Nanobody design against an ArsR family transcriptional regulator from Candidatus Kryptonia

Target sequence: MPKLKVSKVAKALSDETRCKIFELIARSKEISCKEITEKIGLRQPTISHHLKTLQESGLVNVRKEGQFHYFSVNKEVVENFANYLLKFTN

Starting nanobody, numbered sequentially rather than by an antibody scheme: QVQLVESGGGLVQAGGSLRLSCGASGTDISGMIMGWYRQASGKQRELVASITSRGRTRYADSVKGRFTISRDNAKNTVYLQMNSLKPEDTAVYYCKAFDVEDGEFVSYWGQGTQVTVSS

This is the structural model for those sequences.
């Protein structure tokens, strides 16, 4: 697997809407693109773009079931990023 | 090259104690974040405890007050003291070393050691 850059993870969370989408996914065990669109209230192409950015950062995983895509948090990436930041505190 | 070797696992009665050790070679762990993870049969691997290079610790809620992570950088070793063991603690326990190199996440994993807690 390609190694994940810290900066790419940080950049994925730099957008206020993308943070809301990430938080919604994190509160849900698993959630579809349709459900995200309904709850956030933006157009689906906009939601899909944000989801692609989150997926490419490694922060979320996608599970495909037929034509449906389900998103969940990648706990290892979140833990790695949190641990990186904590490295610089006491 | 880099190797993490866990030891100290085994079979223990409920209420008992075990101390796990993780010896590292091929790298100096003093600047790294060290952690213990566990994976019970049929479940996802979960964080048990972690310790930063400066000694800050974190614990899963399920083990708080019973488990203690520590590090001895001079011996290049990390420990997990497990007290008041419960059958639910039965799992393979893995040592993880984590750092960031050239802006990229780097993780090293041990092979794991089995802990079995009988009632």
């Amino acid at each position: 697997m390609p190694k994940l850059k810290v900066s790419k993870v940080a950049k994925a969370l730099s957008d206020e809407t993308r943070c809301k989408i990430f938080e919604l996914i994190a509160r849900s065990k698993e959630i579809s693109c349709k459900e995200i669109t309904e709850k956030i209230g933006l157009r689906q192409p906009t939601i899909s773009h944000h989801l692609k950015t989150l997926q490419e950062s490694g922060l979320v995983n996608v599970r495909k079931e037929g034509q449906f895509h389900y998103f969940s948090v990648n706990k290892e990436v979140v833990e790695n990023f949190a641990n990186y930041l904590l490295k610089f505190t006491n | 090259q880099v190797q993490l070797v866990e030891s100290g696992g085994g079979l223990v009665q409920a209420g008992g104690s075990l101390r796990l050790s993780c010896g590292a070679s091929g790298t100096d762990i003093s600047g790294m974040i060290m952690g213990w993870y566990r994976q019970a049969s049929g479940k996802q691997r979960e964080l048990v405890a972690s310790i930063t290079s400066r000694g800050r610790t974190r614990y899963a809620d399920s083990v708080k007050g019973r488990f203690t992570i520590s590090r001895d950088n001079a011996k290049n070793t990390v420990y997990l003291q497990m007290n008041s063991l419960k059958p639910e603690d039965t799992a393979v326990y893995y040592c993880k070393a984590f750092d960031v190199e050239d802006g990229e996440f780097v993780s090293y994993w041990g092979q794991g050691t089995q802990v079995t807690v009988s009632s």

All structures and outcomes here are computed, and none has been confirmed by experiment.

1. Computed for G103D+F105V: much weaker binding than the starting design, which remains the reference (the best design so far). In the binder's CDR3, Gly103 and Phe105 form backbone hydrogen bonds with target Val6 and Leu4, and the ring lies among target Leu4, Val6, Val9, Asn80 and Phe81. The variant has no reliable placement. Valine may be too short for this greasy patch, but the trial cannot separate the changes.

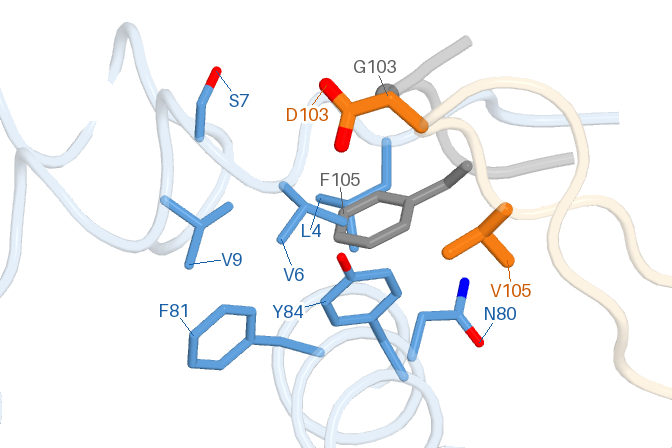
G103D+F105V near target Leu4, Val6, Val9 and Phe81, with old side chains gray, new ones orange and target residues blue. Here and below, any dashes link polar atoms that lie close in one sampled model; the description keeps to bonds found in a majority of the models.

2. Following T52F, the complex is predicted to bind far more tightly. Thr52 in CDR2 only grazes target Leu86, whereas phenylalanine rests against both Leu86 and Lys87. The larger ring plausibly buries nonpolar surface that threonine leaves exposed. Elsewhere, binder Trp109 gains a hydrogen bond to target Glu76, and binder Phe98 loses contact with target Tyr84. This variant becomes the reference.

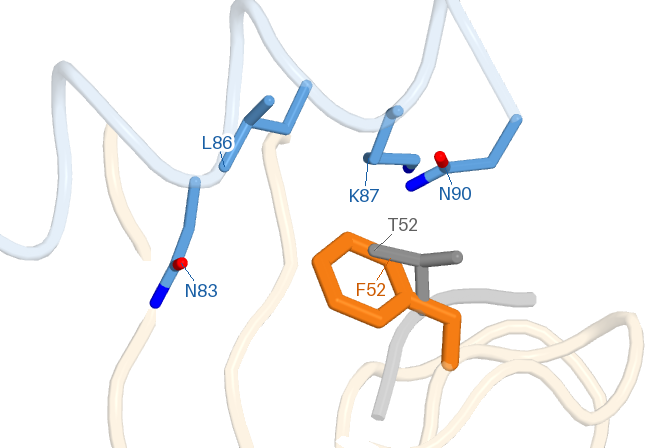
T52F with target Asn83, Leu86, Lys87 and Asn90.

3. For the I33M+F98D variant, the predicted strength of binding persists. In CDR1, Met33 keeps isoleucine's contact with target Asn83 and adds Glu79. In CDR3, Asp98 still meets target Asn80, but gives up the ring's contact with Asn83 and brings negative charge near Glu76. The binder shifts, moving its Phe52 from target Lys87 toward Glu79 and Asn83. New contacts may offset the losses. Neither change is kept.

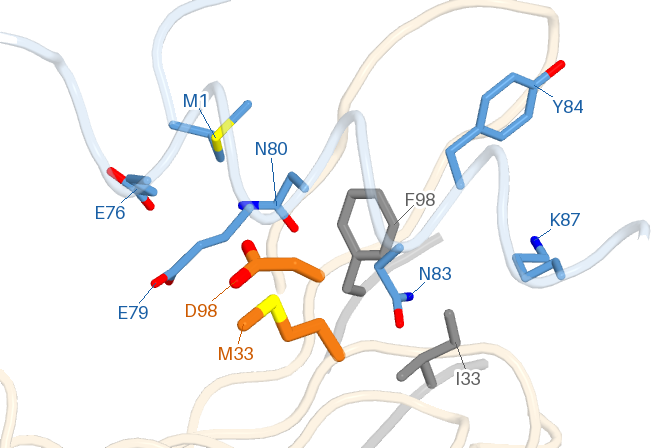
I33M+F98D with target Glu76, Glu79, Asn80 and Asn83.

4. Our model suggests that G103S+S107R severely hinders recognition of the target. In the reference, these CDR3 positions hydrogen-bond to the target, Gly103 with the Val6 backbone and Ser107 with Asn80. The variant cannot be placed with confidence. A long arginine could crowd the target helix, or serine could restrict the loop, but neither is tested alone. Both are dropped.

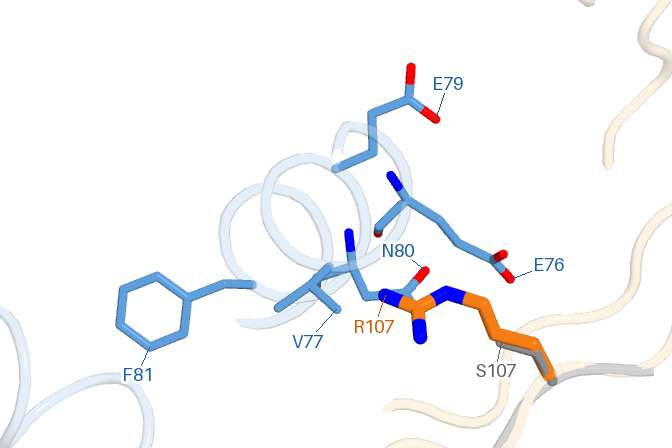
S107R, with the variant laid onto the earlier design's pose, near target Glu76, Glu79 and Asn80.

5. Computed for R56K+E104D: essentially unaltered binding. Lys56 in CDR2 still touches target Asn90 but loses arginine's hydrogen bond to it. Asp104 in CDR3 is shorter than glutamate and no longer reaches target Leu4, yet it retains the Lys3 contact and the salt bridge with Lys5. Both changes preserve charge, which may be why they are tolerated. The reference stands.

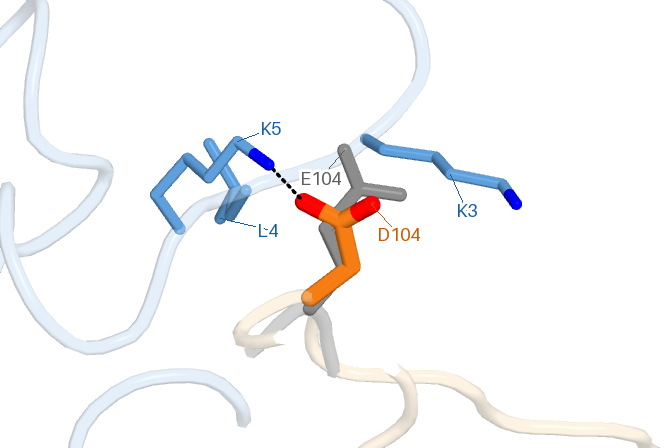
E104D with target Lys3, Leu4 and Lys5.

6. Following F52V, the complex shows impaired binding in the prediction. Valine touches target Leu86 and Lys87 just as phenylalanine does, so the neighbors alone do not explain the decline. The smaller side chain probably covers less of them, consistent with the earlier advantage over threonine. Binder Trp109 also loses its hold on target Glu76. Phe52 stays.

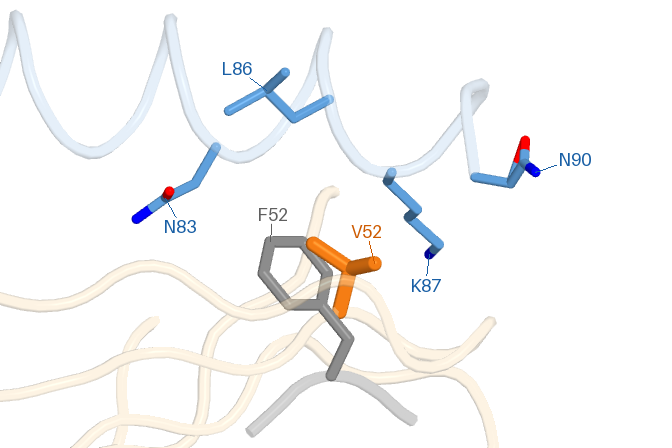
F52V with target Leu86 and Lys87.

7. For the F105M+S107H variant, the predicted strength of binding shrinks sharply. The changes replace the binder's ring beside target Leu4, Val6, Val9 and Phe81, and its small hydrogen-bonding partner for target Asn80. No dependable complex emerges. Flexible methionine may fit the patch poorly, or histidine may be too bulky, echoing the pair that contained Arg107. Both are discarded.

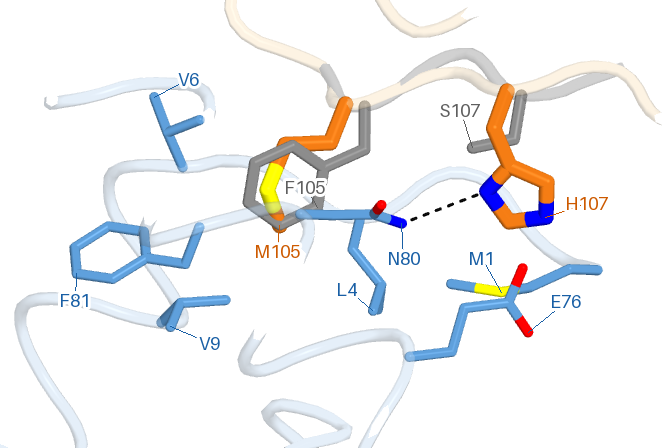
F105M+S107H with target Leu4, Val6, Val9, Asn80 and Phe81.

8. Our model suggests that D99T has little effect on recognition of the target. Asp99 in CDR3 forms a salt bridge with target Lys87, which threonine merely brushes. Binder Phe98 meanwhile regains target Tyr84. The bridge may be worth little, as is common for charge pairs exposed to water, or the restored contact may compensate. Asp99 is retained.

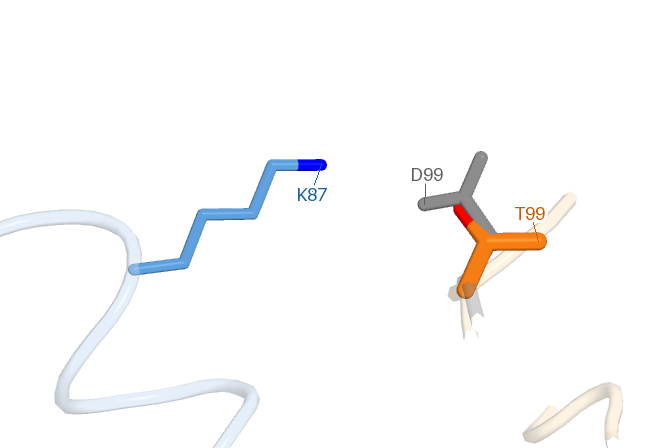
D99T with target Lys87.

9. Computed for S53T+R56N: tighter binding to the target. In CDR2, Ser53 has no lasting contact, while Thr53 lightly touches target Lys87 and Asn90. Asn56 hydrogen-bonds to Asn90 as arginine does. Nearby, binder Arg54 gains a backbone hydrogen bond with target Asn90, binder Phe52 reaches the same residue, and the binder's Gly31 backbone bonds to target Lys87. CDR2 seems to settle closer to the end of the target chain, though binder Trp109 releases target Glu76. The pair enters the reference together.

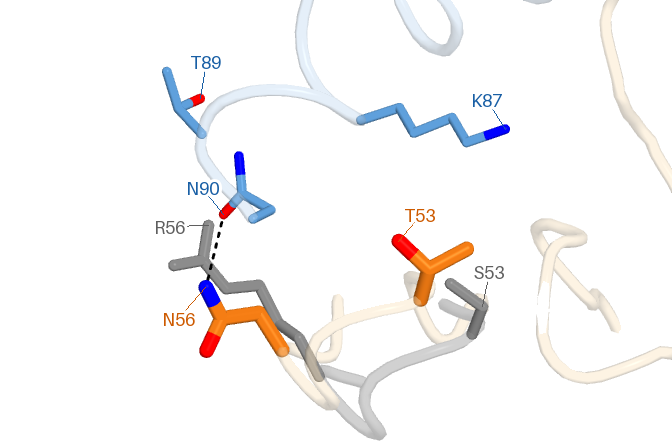
S53T+R56N with target Lys87, Thr89 and Asn90.

10. Following G103L, the complex shows severely impaired binding in the prediction. Gly103 pairs its backbone with target Val6, and the leucine variant has no trustworthy placement. This single change accounts for the loss. A bulky, nonpolar side chain may not fit where the two backbones meet, although there are no modelled contacts to confirm that. Gly103 stays.

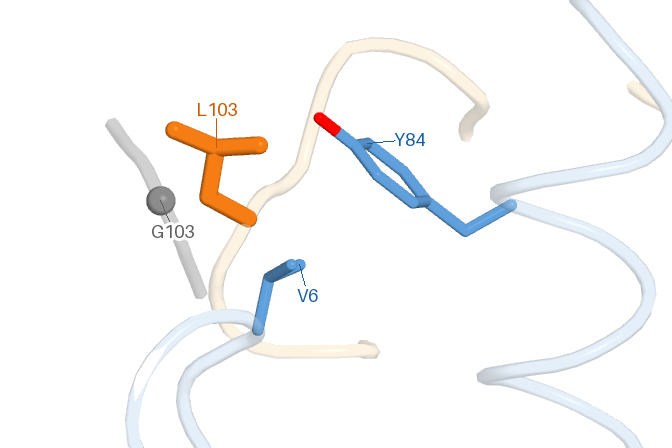
G103L with target Val6 and Tyr84.

11. For the G103D variant, the predicted strength of binding holds steady. Aspartate preserves the backbone bond to target Val6 and adds hydrogen bonds to Ser7, while binder Glu104 loses its salt bridge with target Lys5. Glycine is therefore not essential, and a short polar side chain seems to suit this spot better than leucine. The result points to F105V, or the combination, as the trouble in trial 1, although the reference has since changed. Asp103 is not adopted.

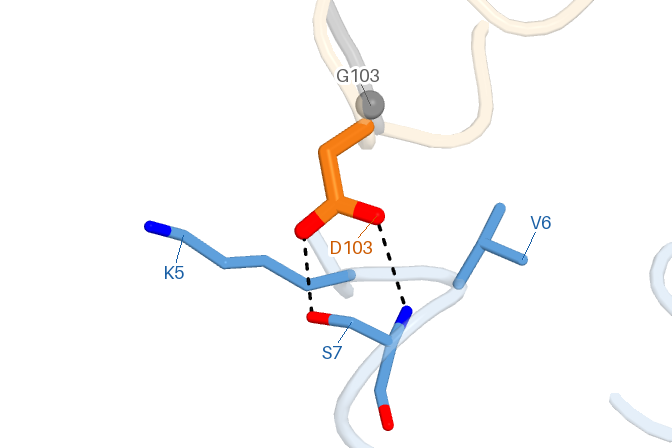
G103D with target Lys5, Val6 and Ser7.

12. Our model suggests that N56F+K96R leaves recognition of the target about the same. Phe56 remains against target Asn90, with a backbone hydrogen bond in place of asparagine's bond. Arg96 in CDR3 keeps lysine's hydrogen bond to target Asn80 but lacks its salt bridge with Glu76. Both target asparagines stay engaged, which may explain the tolerance. Neither change is carried forward.

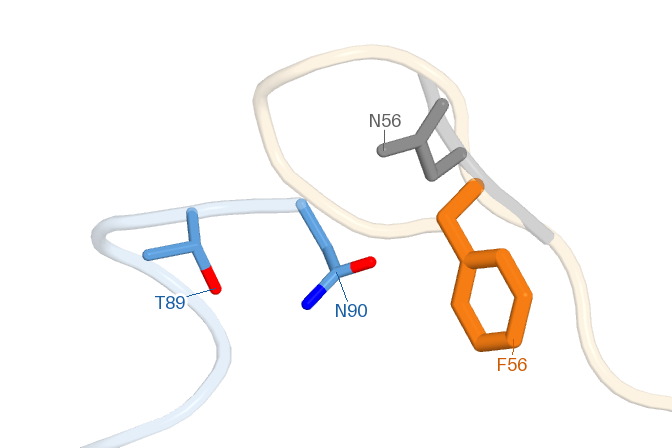
N56F with target Thr89 and Asn90.

13. Computed for F52E+E104R: much weaker binding to the target. Binder Phe52 spans target Asn83, Leu86, Lys87 and Asn90, whereas glutamate makes no stable contact, and neighboring CDR2 contacts with Asn90 fall away. Binder Arg104 gains a hydrogen bond to the target's Lys3 backbone but replaces the Lys5 salt bridge with adjacent positive charges. Lost packing and repulsion could both contribute. Both changes are rejected.

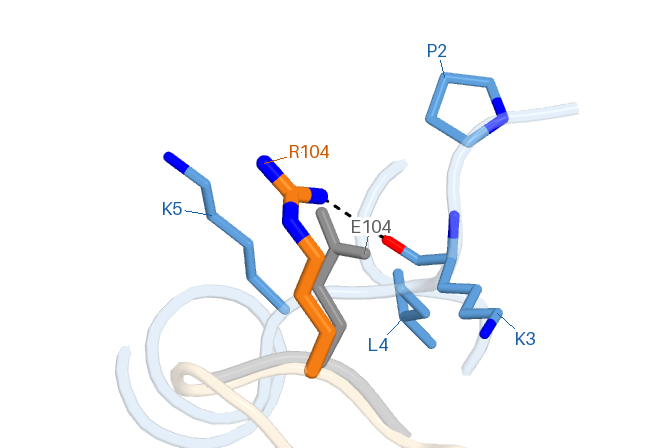
E104R with target Lys3, Leu4 and Lys5.

14. Following R54K, the complex shows roughly unchanged binding in the prediction. Arg54 in CDR2 hydrogen-bonds to the backbones of target Phe88 and Asn90. Lysine loses those bonds but still lies against Asn90. A long, positive side chain may be sufficient here, without those particular bonds. The reference keeps Arg54.

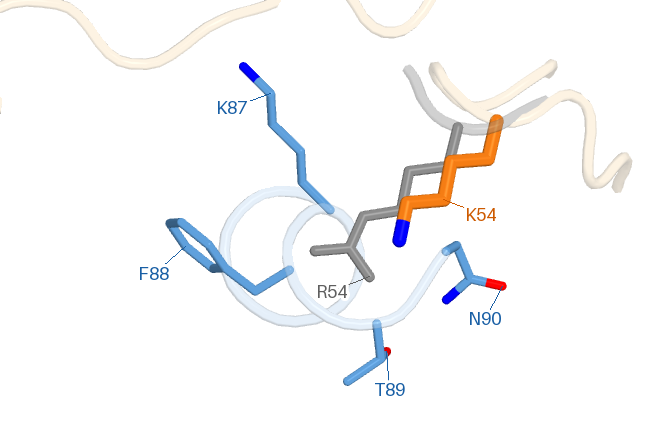
R54K with target Phe88 and Asn90.

15. For the N56S+S107V variant, the predicted strength of binding persists. Binder Ser56 reproduces asparagine's contact and hydrogen bond with target Asn90. Binder Ser107 only skims target Glu76 and Asn80 in the current reference, and valine does likewise. These compact replacements appear to leave the interface undisturbed, and neither is kept.

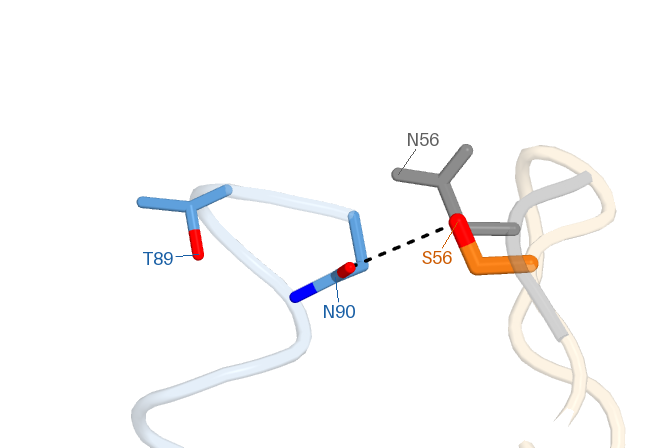
N56S with target Thr89 and Asn90.

16. Our model suggests that F98S+S107T hinders recognition of the target. Binder Phe98 covers target Asn80, Asn83 and Tyr84, while serine offers only a hydrogen bond to Asn80. Binder Thr107 remains marginal, near target Glu76. The binder shifts, and its Phe52 leaves target Leu86 and Lys87 for Glu79. The ring at 98 may help set the orientation, since Asp98 also accompanies a shift in trial 3, though without a net cost there. The reference is unchanged.

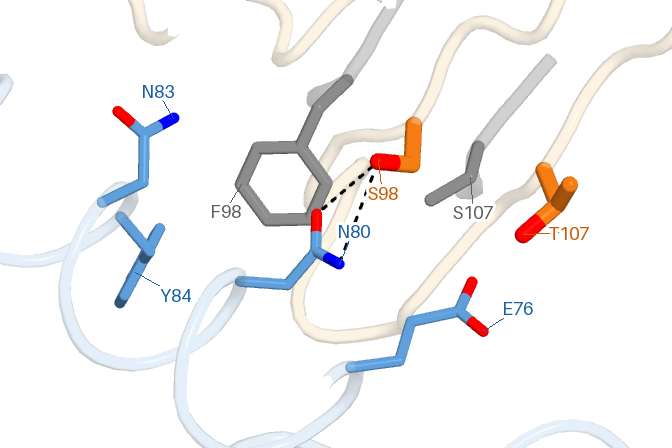
F98S+S107T with target Glu76, Asn80, Asn83 and Tyr84.

17. Computed for T53S+R54V: much weaker binding to the target. Binder Ser53 loses threonine's light contacts, and Val54 touches target Asn90 without arginine's hydrogen bonds. Binder Phe52 and Asn56 lose packing against Asn90, and binder Gly31 loses its bond to target Lys87. Because Lys54 also lacks arginine's bonds and is tolerated, the likelier causes are the short, uncharged valine, the return to serine, or both. Neither is kept.

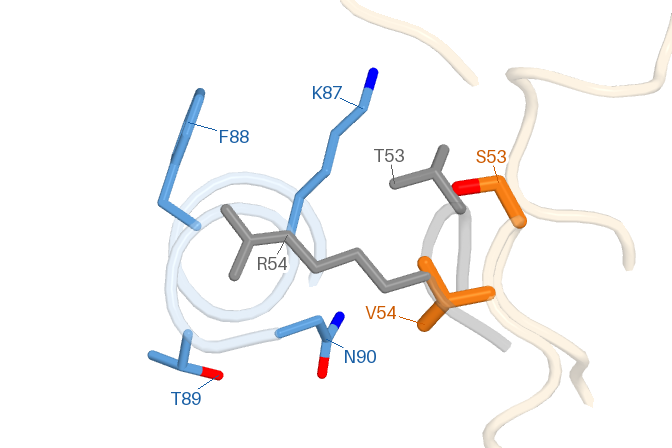
T53S+R54V with target Lys87, Phe88 and Asn90.

18. Following I33V+F105L, the complex shows improved binding in the prediction. Binder Val33 keeps isoleucine's contacts with target Asn83 and Lys87. Binder Leu105 holds the backbone bond to target Leu4 and nestles against Val6 and Asn80, but gives up the ring's packing with Leu4, Val9 and Phe81. New hydrogen bonds link the binder's Asp102 backbone to target Lys5, and binder Ser107 and Trp109 to target Glu76. Smaller side chains may let CDR3 reseat, though neither change can be credited alone. This variant becomes the reference.

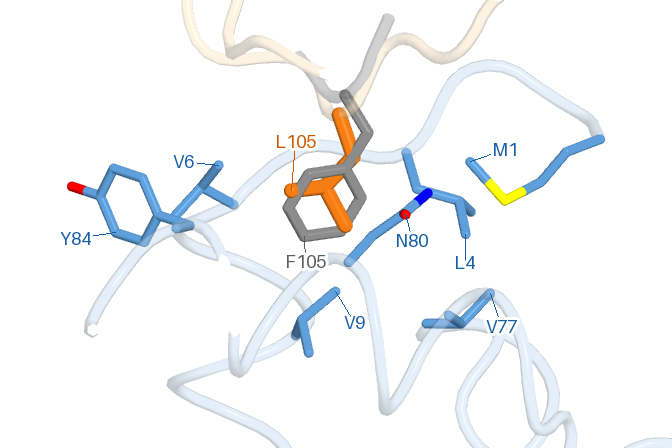
F105L with target Leu4, Val6, Val9 and Asn80.

The best design overall carries I33V+T52F+S53T+R56N+F105L. It has a confidently modelled interface and is predicted to bind far better than the start.

Final sequence: QVQLVESGGGLVQAGGSLRLSCGASGTDISGMVMGWYRQASGKQRELVASIFTRGNTRYADSVKGRFTISRDNAKNTVYLQMNSLKPEDTAVYYCKAFDVEDGELVSYWGQGTQVTVSS

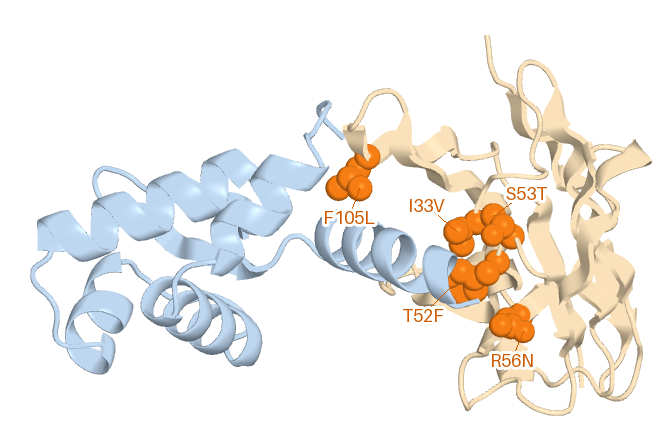
The whole final complex, with the target pale blue, the binder pale orange and side chains that differ from the start as orange spheres.

The predictions favor a binder that holds both ends of the target chain. At the C-terminal end, the clearest preference is a large nonpolar side chain at binder position 52, over target Leu86 and Lys87, where phenylalanine outperforms threonine and valine. Beside it, they favor Thr53 with a long, positive residue at 54, near target Asn90. Position 56 accepts varied side chains. Along the target helix, Val33 meets Asn83 and Lys87, and the ring at 98 covers Asn80, Asn83 and Tyr84, apparently steadying the orientation. The salt bridge from Asp99 looks dispensable.

At the N-terminal end, the predictions favor backbone pairing of CDR3 with target Leu4 and Val6. This goes with glycine or aspartate at binder position 103, an acidic residue at 104 facing target Lys5, and leucine or phenylalanine at 105. Position 107, near target Glu76 and Asn80, appears to suit a small side chain.

The predictions argue directly against leucine at 103 and a small residue at 52. From paired changes only, they also caution against glutamate at 52, valine at 54, serine at 98 or 103, arginine at 104, valine or methionine at 105, and arginine or histidine at 107.